# Mutational analysis of a nanobody against a bacterial MIP18 family-like domain-containing protein

Target, a bacterial MIP18 family-like domain-containing protein: MRTELNEVEKRVVEELKKVKDPETGSDIVSLGLVYGMTIEGSYAEIWVSFARRLNVCPFCKAIGWTMIDKITRDIVARLEAMGFRRIKVVESINPSIAYYGGEEEG

Starting nanobody, numbered sequentially along its chain: QVQLVESGGGLVQAGGSLRLSCAASGFTISTTNPYWYRQAPGKEREWVAAIFWYVDKAEYADSVKGRFTISRDNAKNTVYLQMNSLKPEDTAVYYCYVFRGRHYWGQGTQVTVSA

Backbone model:
Amino acid sequence: MRTELNEVEKRVVEELKKVKDPETGSDIVSLGLVYGMTIEGSYAEIWVSFARRLNVCPFCKAIGWTMIDKITRDIVARLEAMGFRRIKVVESINPSIAYYGGEEEG
Amino acid sequence: QVQLVESGGGLVQAGGSLRLSCAASGFTISTTNPYWYRQAPGKEREWVAAIFWYVDKAEYADSVKGRFTISRDNAKNTVYLQMNSLKPEDTAVYYCYVFRGRHYWGQGTQVTVSA
């Protein structure tokens, strides 16, 4: 496993530490929700573990999706401010689930 | 270009062990989240195990937890699946998988567990 982050990855992590989970008030990095990233030029892909919030009753799913959407929008806004032009946010357990940047034309 | 090549499949008796390998090329496995999936005849492809590099965690499907171990050797750019205490229901084609902007699948390696 590579244990050292490159310079861009470090800056991305610092921005992700500013993204709060509205349920707990803690940042998503400290909560262990960020499972990885792929960064290539102006492309950024963030791997998150949100699936547990979707595995409850229908009402709890609706609230879970609202919170996921808020967190995802914050991630995207911060990455856009860093200069990334293509951004994906994907589910760690099943990366076919895209919370942002699926097969959009851009 | 990204390429994944599985190996190590075969025929094994119930209770036996196999180690599958997935050799990666065109990218560095140490900064990816590699997965193992399997597909039994007549069934949908199902997730088996994954390693997540940033959190340094391995996660497993309940059906294999305690019996299978996913690991990697970054020097060889290779992911492994150690399968112990094999059961006939583990019979499937096993696939290595990564997502890097798009889905990449290996060709698969057949594992057959005889009673």
């Amino acid at each position: 496993m590579r244990t050292e982050l490159n310079e861009v990855e470090k800056r991305v992590v610092e921005e992700l530490k500013k993204v709060k989970d509205p349920e707990t008030g803690s940042d998503i990095v400290s909560l262990g929700l960020v499972y990885g990233m792929t960064i290539e030029g102006s492309y950024a892909e963030i791997w998150v573990s949100f699936a547990r919030r979707l595995n409850v009753c229908p009402f709890c799913k609706a609230i879970g999706w609202t919170m996921i959407d808020k967190i995802t929008r914050d991630i995207v806004a911060r990455l856009e401010a860093m200069g990334f032009r293509r951004i994906k946010v994907v589910e760690s357990i099943n990366p076919s689930i895209a919370y942002y940047g699926g097969e959009e034309e851009g | 270009q990204v390429q994944l090549v599985e190996s190590g499949g075969g025929l094994v008796q119930a209770g036996g062990s196999l180690r599958l390998s997935c050799a990666a090329s065109g990218f560095t496995i140490s900064t990816t989240n590699p997965y193992w999936y399997r597909q039994a005849p007549g069934k949908e492809r199902e997730w088996v195990a994954a390693i997540f590099w940033y959190v340094d965690k391995a996660e497993y499907a309940d059906s294999v937890k305690g019996r299978f171990t996913i690991s990697r050797d970054n020097a060889k750019n290779t992911v492994y699946l150690q399968m112990n205490s094999l059961k006939p229901e583990d019979t499937a084609v096993y696939y290595c998988y990564v997502f890097r902007g798009r889905h990449y699948w290996g060709q698969g390696t057949q594992v057959t567990v005889s009673a």

All structures were computed, and each effect came from comparing predicted interfaces rather than from measurement.

## 1. Phe52→Ile

With Phe52→Ile, the complex was predicted to be less stable than with the starting design, the first incumbent. In CDR2, Phe52 had rested against target Tyr35, Ser92 and Ile93. The mutant could not be placed reliably, suggesting that a smaller, branched side chain could not replace the flat ring.

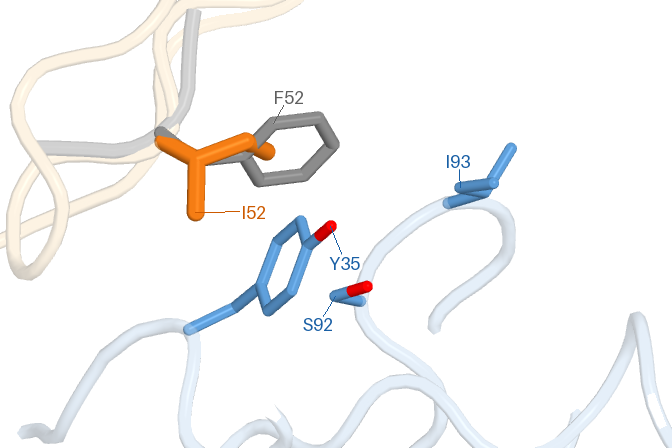
Phe52→Ile beside target Tyr35, Ser92 and Ile93, with the old side chain gray, the new one orange and target residues blue. Throughout, dashed lines are the polar contacts of just the one model drawn; a bond that most other predictions lack is treated as absent in the text.

## 2. Gly101→Leu

The Gly101→Leu mutant's affinity was estimated to be close to the incumbent's, and it was not retained. This CDR3 position traded backbone hydrogen bonds with target Glu45 and Lys88 for packing against target Tyr43, while CDR2 lost some contacts. Gains and losses apparently cancelled.

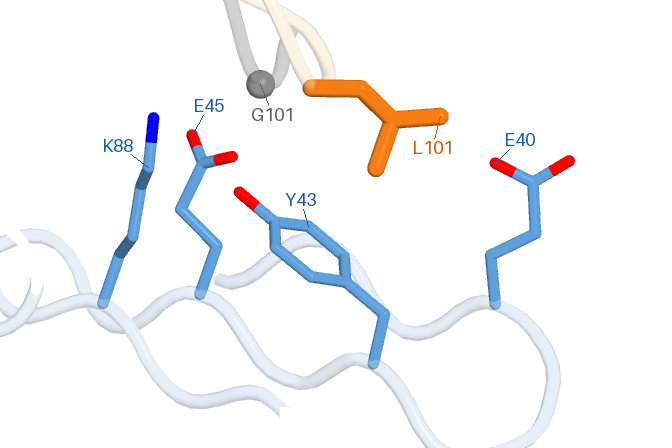
Gly101→Leu near target Glu40, Tyr43, Glu45 and Lys88.

## 3. Asn33→Tyr, Phe52→Glu, Phe99→Tyr

The predicted verdict on Asn33→Tyr, Phe52→Glu and Phe99→Tyr was reduced binding. Asn33 in CDR1 and Phe99 in CDR3 had both touched target Trp47. Enlarging them while introducing a charge at position 52 left no dependable pose, and their effects could not be separated.

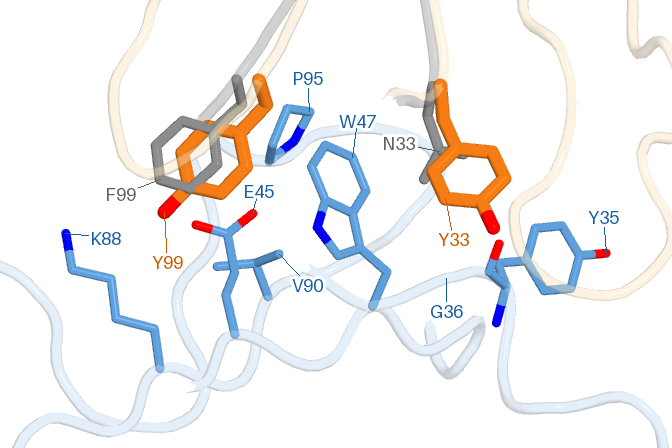
Asn33→Tyr and Phe99→Tyr, overlaid on the incumbent's pose, near target Trp47 and Pro95.

## 4. Val55→Ile, Asp56→Glu, Gly101→Arg

Val55→Ile, Asp56→Glu and Gly101→Arg together raised the predicted affinity greatly, and this mutant became the incumbent. Ile55 stayed against target Tyr35, and residue 56 shifted from target Met1 to Arg2. Arg101 kept the glycine's backbone hydrogen bonds, lay against target Tyr43 and formed a salt bridge with target Glu40, despite the nearby positive charge of target Arg86. That bridge, which leucine could not offer, was a plausible but unisolated contributor.

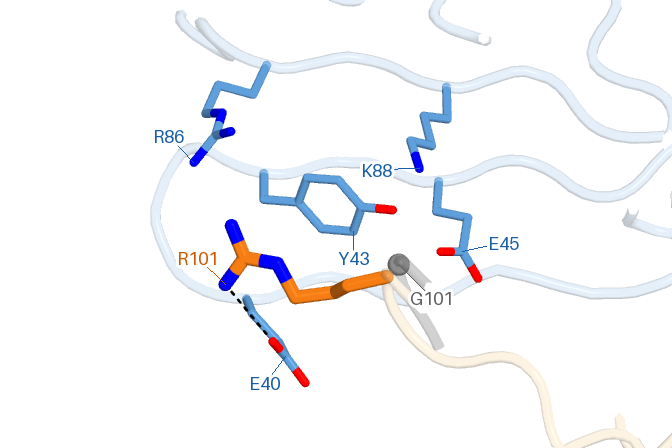
Gly101→Arg among target Glu40, Tyr43, Glu45, Arg86 and Lys88.

## 5. Asn33→Tyr

Asn33→Tyr alone was computed to be strongly destabilizing for binding. The compact asparagine had sat against target Trp47, whereas the mutant had no credible placement. There was probably too little room for an aromatic ring.

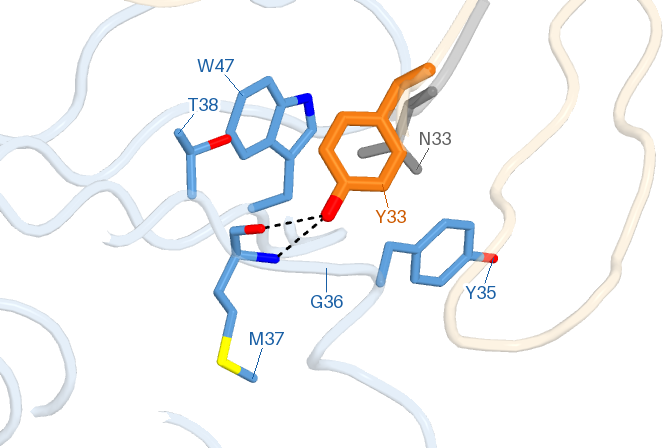
Asn33→Tyr near target Trp47 and residues Tyr35 to Thr38.

## 6. Phe52→Leu, Tyr54→Ser, Arg101→Gly

The mutant carrying Phe52→Leu, Tyr54→Ser and Arg101→Gly was predicted to be a severely impaired binder, with an uncertain pose. Tyr54 in CDR2 had covered a hydrophobic patch including target Leu5, Val13, Val34 and Met37, which serine was presumably too small to fill. The ring at position 52 and the charge that bridged to target Glu40 were also removed.

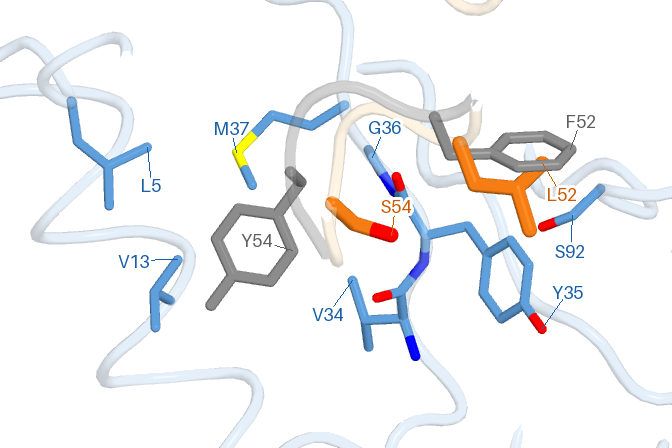
Phe52→Leu and Tyr54→Ser, overlaid on the incumbent's pose, near target Leu5, Val13, Tyr35 and Met37.

## 7. Tyr54→Ser, Ile55→Met, Tyr97→His

Once the binder acquired Tyr54→Ser, Ile55→Met and Tyr97→His, the modelled complex was much less stable, and no pose was trustworthy. Stripping the ring from position 54 was again a likely cause, although the packing of Ile55 on target Tyr35, or of Tyr97 (CDR3) on target Pro95, may also have suffered.

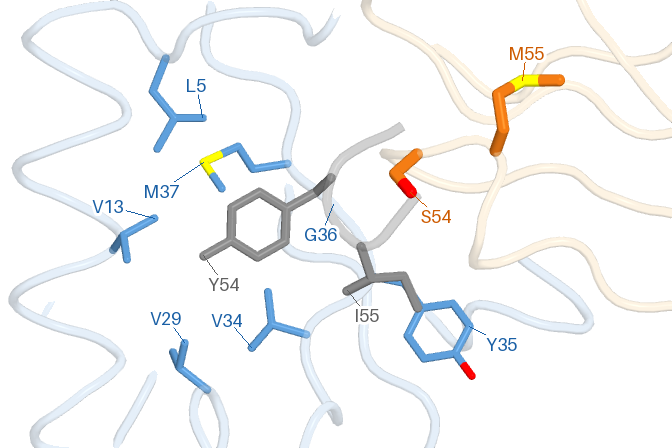
Tyr54→Ser and Ile55→Met, overlaid on the incumbent's pose, near target Val13, Val34, Tyr35 and Met37.

## 8. Phe52→Lys, Ile55→Phe, Phe99→Trp

For Phe52→Lys, Ile55→Phe and Phe99→Trp, the estimated affinity was far below the incumbent's. Phe52 and Ile55 had both contacted target Tyr35, and Phe99 had lain against target Glu45, Trp47 and Pro95. A buried charge or excess bulk might have been responsible, but the unresolved pose did not show which.

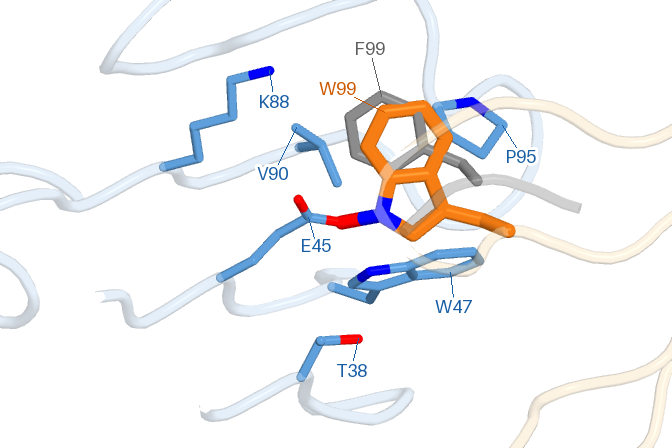
Phe99→Trp near target Glu45, Trp47, Lys88 and Pro95.

## 9. Glu59→His

The computed verdict on Glu59→His was weaker binding. Histidine at this CDR2 position preserved the hydrogen bond to target Tyr35 and the contact with target Ile93, but gave up the salt bridge to target Arg52. Extra packing against that tyrosine apparently did not compensate for the missing charge.

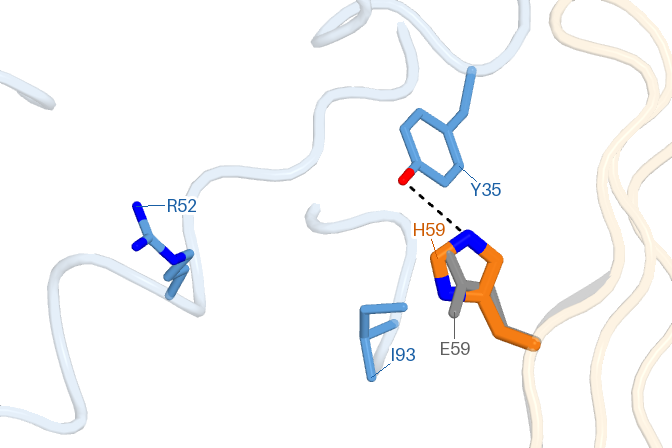
Glu59→His beside target Tyr35, Arg52 and Ile93.

## 10. Ser30→Ala, Ile55→Tyr, Phe99→Tyr, Arg100→Lys

Ser30→Ala, Ile55→Tyr, Phe99→Tyr and Arg100→Lys sharply lowered the predicted affinity and left the pose undetermined. Ser30 (CDR1) had bonded to target Thr3 through its backbone, and Arg100 (CDR3) had paired with target Glu40. Alanine and lysine could in principle do the same, so suspicion fell tentatively on the larger residues at positions 55 and 99.

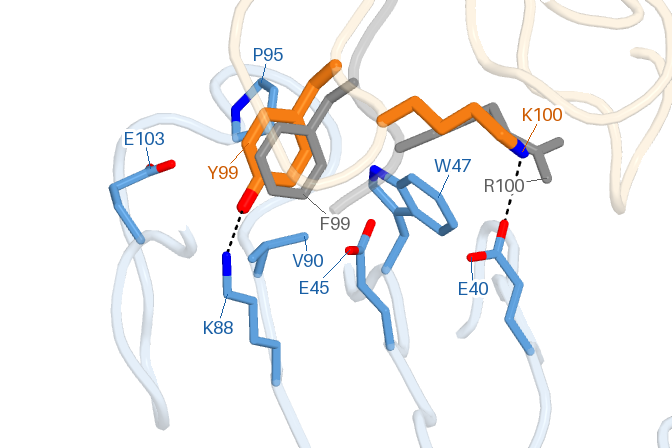
Phe99→Tyr and Arg100→Lys near target Glu40, Glu45, Trp47 and Pro95.

## 11. Ile55→Arg

Ile55→Arg was modelled as destabilizing for binding. Where isoleucine had simply leaned on target Tyr35, arginine also hydrogen-bonded to it and to the backbone of target Gly32, and touched target Val34. These added contacts did not explain the decline; desolvating a charge may have cost more than they returned.

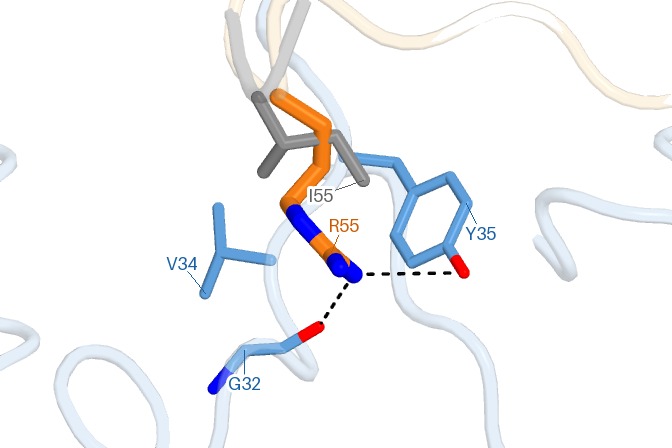
Ile55→Arg beside target Gly32, Val34 and Tyr35.

## 12. Phe99→Val, Arg100→Gln, Arg101→Thr

Phe99→Val, Arg100→Gln and Arg101→Thr yielded a much poorer predicted binder with no settled pose. Both arginines had formed salt bridges with target Glu40, which neutral residues could not sustain. Valine may also have been too short to reach target Trp47 and Pro95.

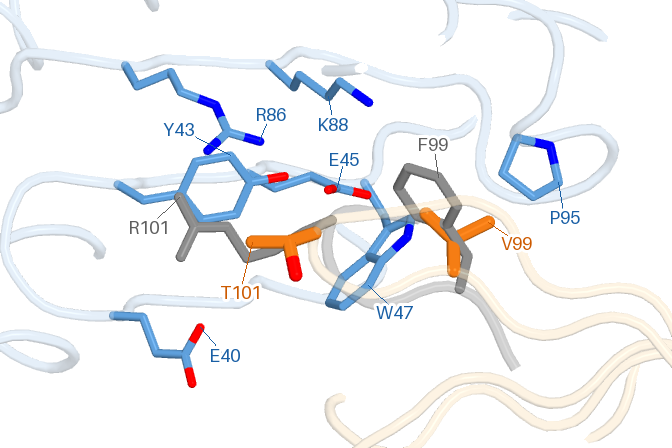
Phe99→Val and Arg101→Thr near target Glu40, Tyr43, Trp47 and Pro95.

## 13. Ser30→Tyr, Ile55→Val, Arg101→Lys, His103→Ile

With Ser30→Tyr, Ile55→Val, Arg101→Lys and His103→Ile, the complex was expected to be far less stable. Val55 and Lys101 reproduced their predecessors' contacts. Tyr30, however, lost the backbone bond to target Thr3 and only grazed target Arg2, while Ile103 in CDR3 lost touch with target Ser96. These modest changes did not readily explain so large a decline.

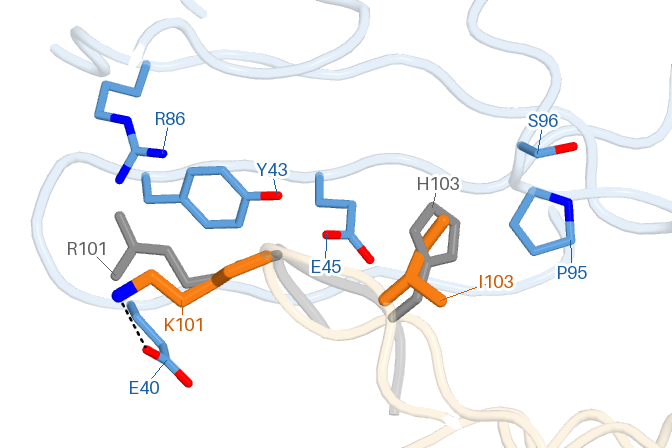
Arg101→Lys and His103→Ile near target Glu40, Tyr43 and Ser96.

## 14. Phe99→Arg

The Phe99→Arg mutant's affinity was estimated to exceed the incumbent's, and it took over that role. Arginine still packed against target Glu45 and Trp47, but added a salt bridge to that glutamate and a hydrogen bond to the backbone of target Pro95. Its long stem and charged tip seemingly suited this mixed aromatic and acidic surface, although Arg101 lost its backbone bonds and His103 its contact with target Ser96.

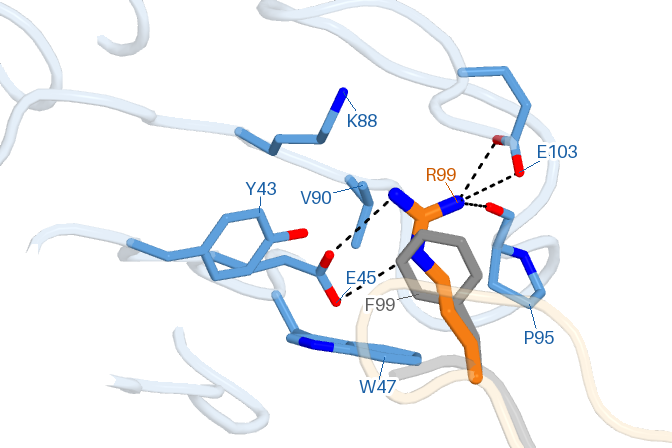
Phe99→Arg among target Glu45, Trp47, Lys88 and Pro95.

## 15. Ser30→Asn, Tyr54→Ser, Arg99→Asn

The predicted verdict on Ser30→Asn, Tyr54→Ser and Arg99→Asn was greatly reduced binding, without a reliable pose. Ser54 probably left the hydrophobic patch uncovered, and Asn99 lacked the charge to pair with target Glu45. The fate of the backbone bond from residue 30 to target Thr3 was unknown.

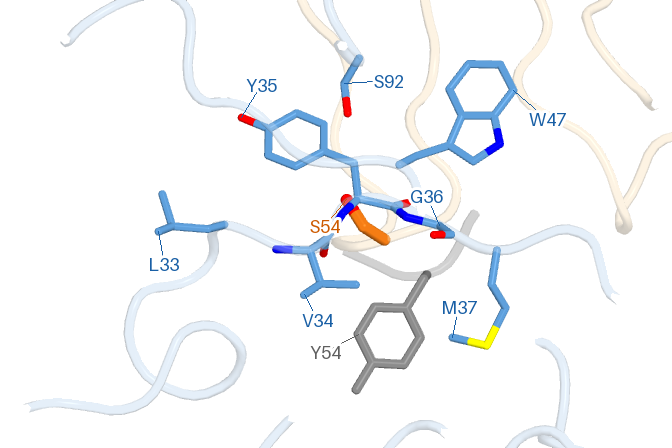
Tyr54→Ser, overlaid on the incumbent's pose, near target Val34, Tyr35 and Met37.

## 16. Ile29→Val, Tyr35→Phe, Tyr54→Phe, Ile55→Val

Ile29→Val, Tyr35→Phe, Tyr54→Phe and Ile55→Val raised the predicted affinity, and the mutant became the incumbent. Phe54 kept its backbone pairing with target Tyr35 and extended its packing to target Met1 and Val29. In CDR1, Phe35 exchanged a hydrogen bond to the backbone of target Ser92 for contact with target Ile93. Binder Val29 made no persistent contact, and Val55 stayed on target Tyr35. Removing hydroxyls from largely nonpolar surroundings may have helped, but no mutation was isolated.

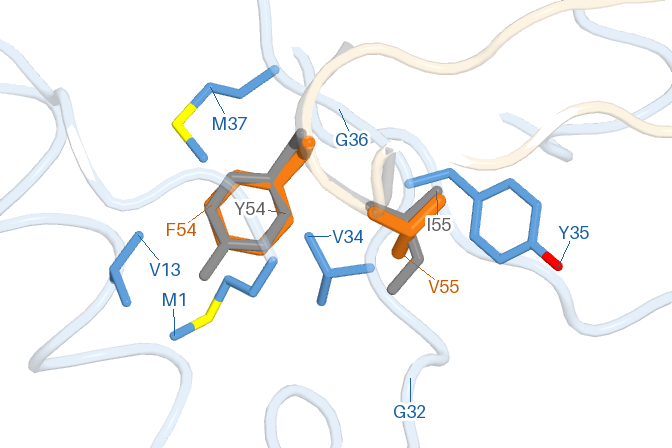
Tyr54→Phe and Ile55→Val near target Met1, Val13, Val34, Tyr35 and Met37.

## 17. Thr31→Asn, Phe35→Met, Phe52→Glu, Arg101→Ile

The combination of Thr31→Asn, Phe35→Met, Phe52→Glu and Arg101→Ile was computed to be highly destabilizing, and its placement was doubtful. Thr31 in CDR1 had scarcely met the target, but Phe35 and Phe52 had both covered target Trp47 and Ile93. Losing these rings, along with Arg101's bridge to target Glu40, probably undermined the interface.

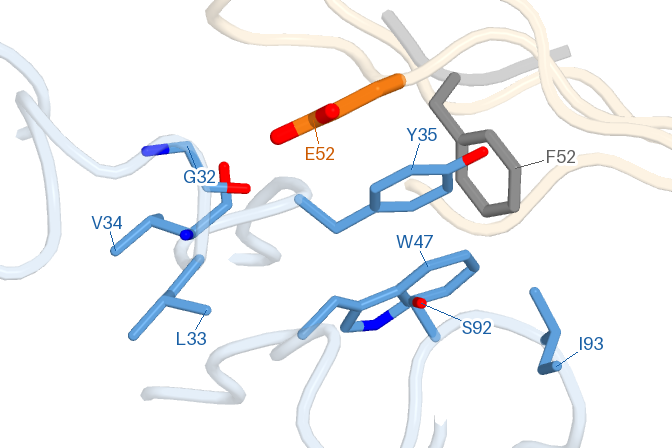
Phe52→Glu near target Tyr35, Trp47, Ser92 and Ile93.

## 18. Thr31→Lys, Phe35→Tyr, Arg99→Leu

The mutant with Thr31→Lys, Phe35→Tyr and Arg99→Leu was predicted to be a roughly equivalent binder, so the incumbent stood. Lys31 gained a salt bridge to target Glu9, and binder Tyr35 hydrogen-bonded to target Trp47 and Ser92. Leu99 packed against target Glu45, Trp47 and Val90 but forfeited the bridges to target Glu45 and Glu104. These changes may have offset one another.

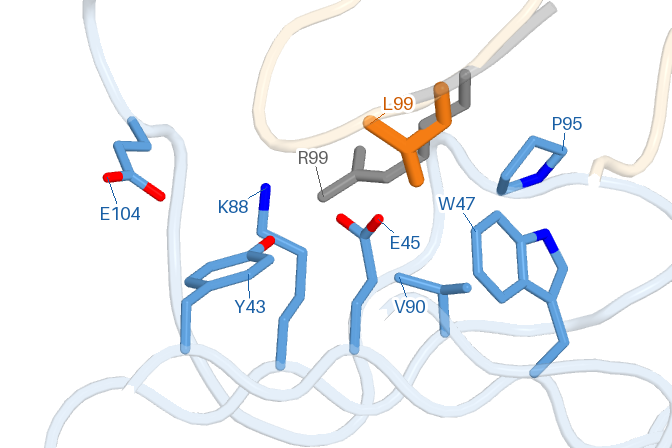
Arg99→Leu near target Glu45, Trp47, Val90 and Glu104.

## 19. Phe54→Met, Glu56→Tyr, Arg99→Gly, Arg102→His

Given Phe54→Met, Glu56→Tyr, Arg99→Gly and Arg102→His, the predicted complex was much less stable. Met54 kept its backbone pairing with target Tyr35 but no longer reached target Leu5, Val13 or Val29. Tyr56 lost the salt bridge to target Arg2, and Gly99 merely brushed target Glu45 and Trp47. Position 102 in CDR3 made no lasting contact either way, so the other losses were the likelier causes.

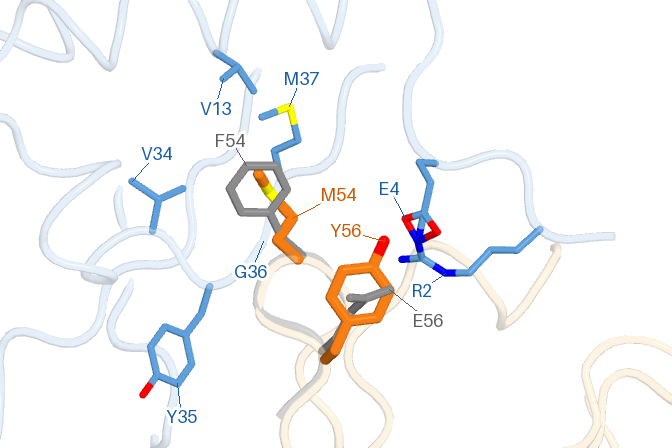
Phe54→Met and Glu56→Tyr near target Arg2, Val13, Val34, Tyr35 and Met37.

## The resulting design and the target's preferences

Mutant 16 was the best overall, with a confidently modelled interface and far stronger predicted binding than the start. It carried Ile29→Val, Tyr35→Phe, Tyr54→Phe, Asp56→Glu, Phe99→Arg and Gly101→Arg, position 55 having returned to valine.

Final sequence: QVQLVESGGGLVQAGGSLRLSCAASGFTVSTTNPFWYRQAPGKEREWVAAIFWFVEKAEYADSVKGRFTISRDNAKNTVYLQMNSLKPEDTAVYYCYVRRRRHYWGQGTQVTVSA

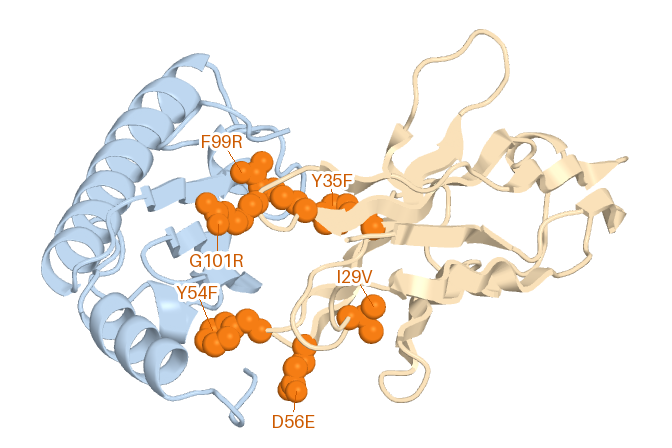
The final complex, with the target pale blue, the binder pale orange and side chains differing from the start as orange spheres.

The predictions favored an aromatic core. Binder position 54 was best served by a ring over target Leu5, Val13, Val34 and Met37, position 52 by phenylalanine against target Tyr35 and Ile93, and position 35 by phenylalanine or tyrosine against target Trp47 and Pro95. Beside these, they favored compact residues: asparagine at 33 and valine or isoleucine at 55.

Around that core, they favored complementary charges: binder Glu56 and Glu59 facing target Arg2 and Arg52, and binder Arg99, Arg100 and Arg101 facing target Glu45, Glu104 and Glu40. Single mutations supported this directly only at positions 59 and 99.

The predictions argued against tyrosine at binder position 33, isoleucine at 52, arginine at 55 and histidine at 59. On the weaker evidence of combined mutations, they also disfavored charges at 52, nonaromatic residues at 54, very short side chains at 99 and neutralizing the arginines that faced target Glu40.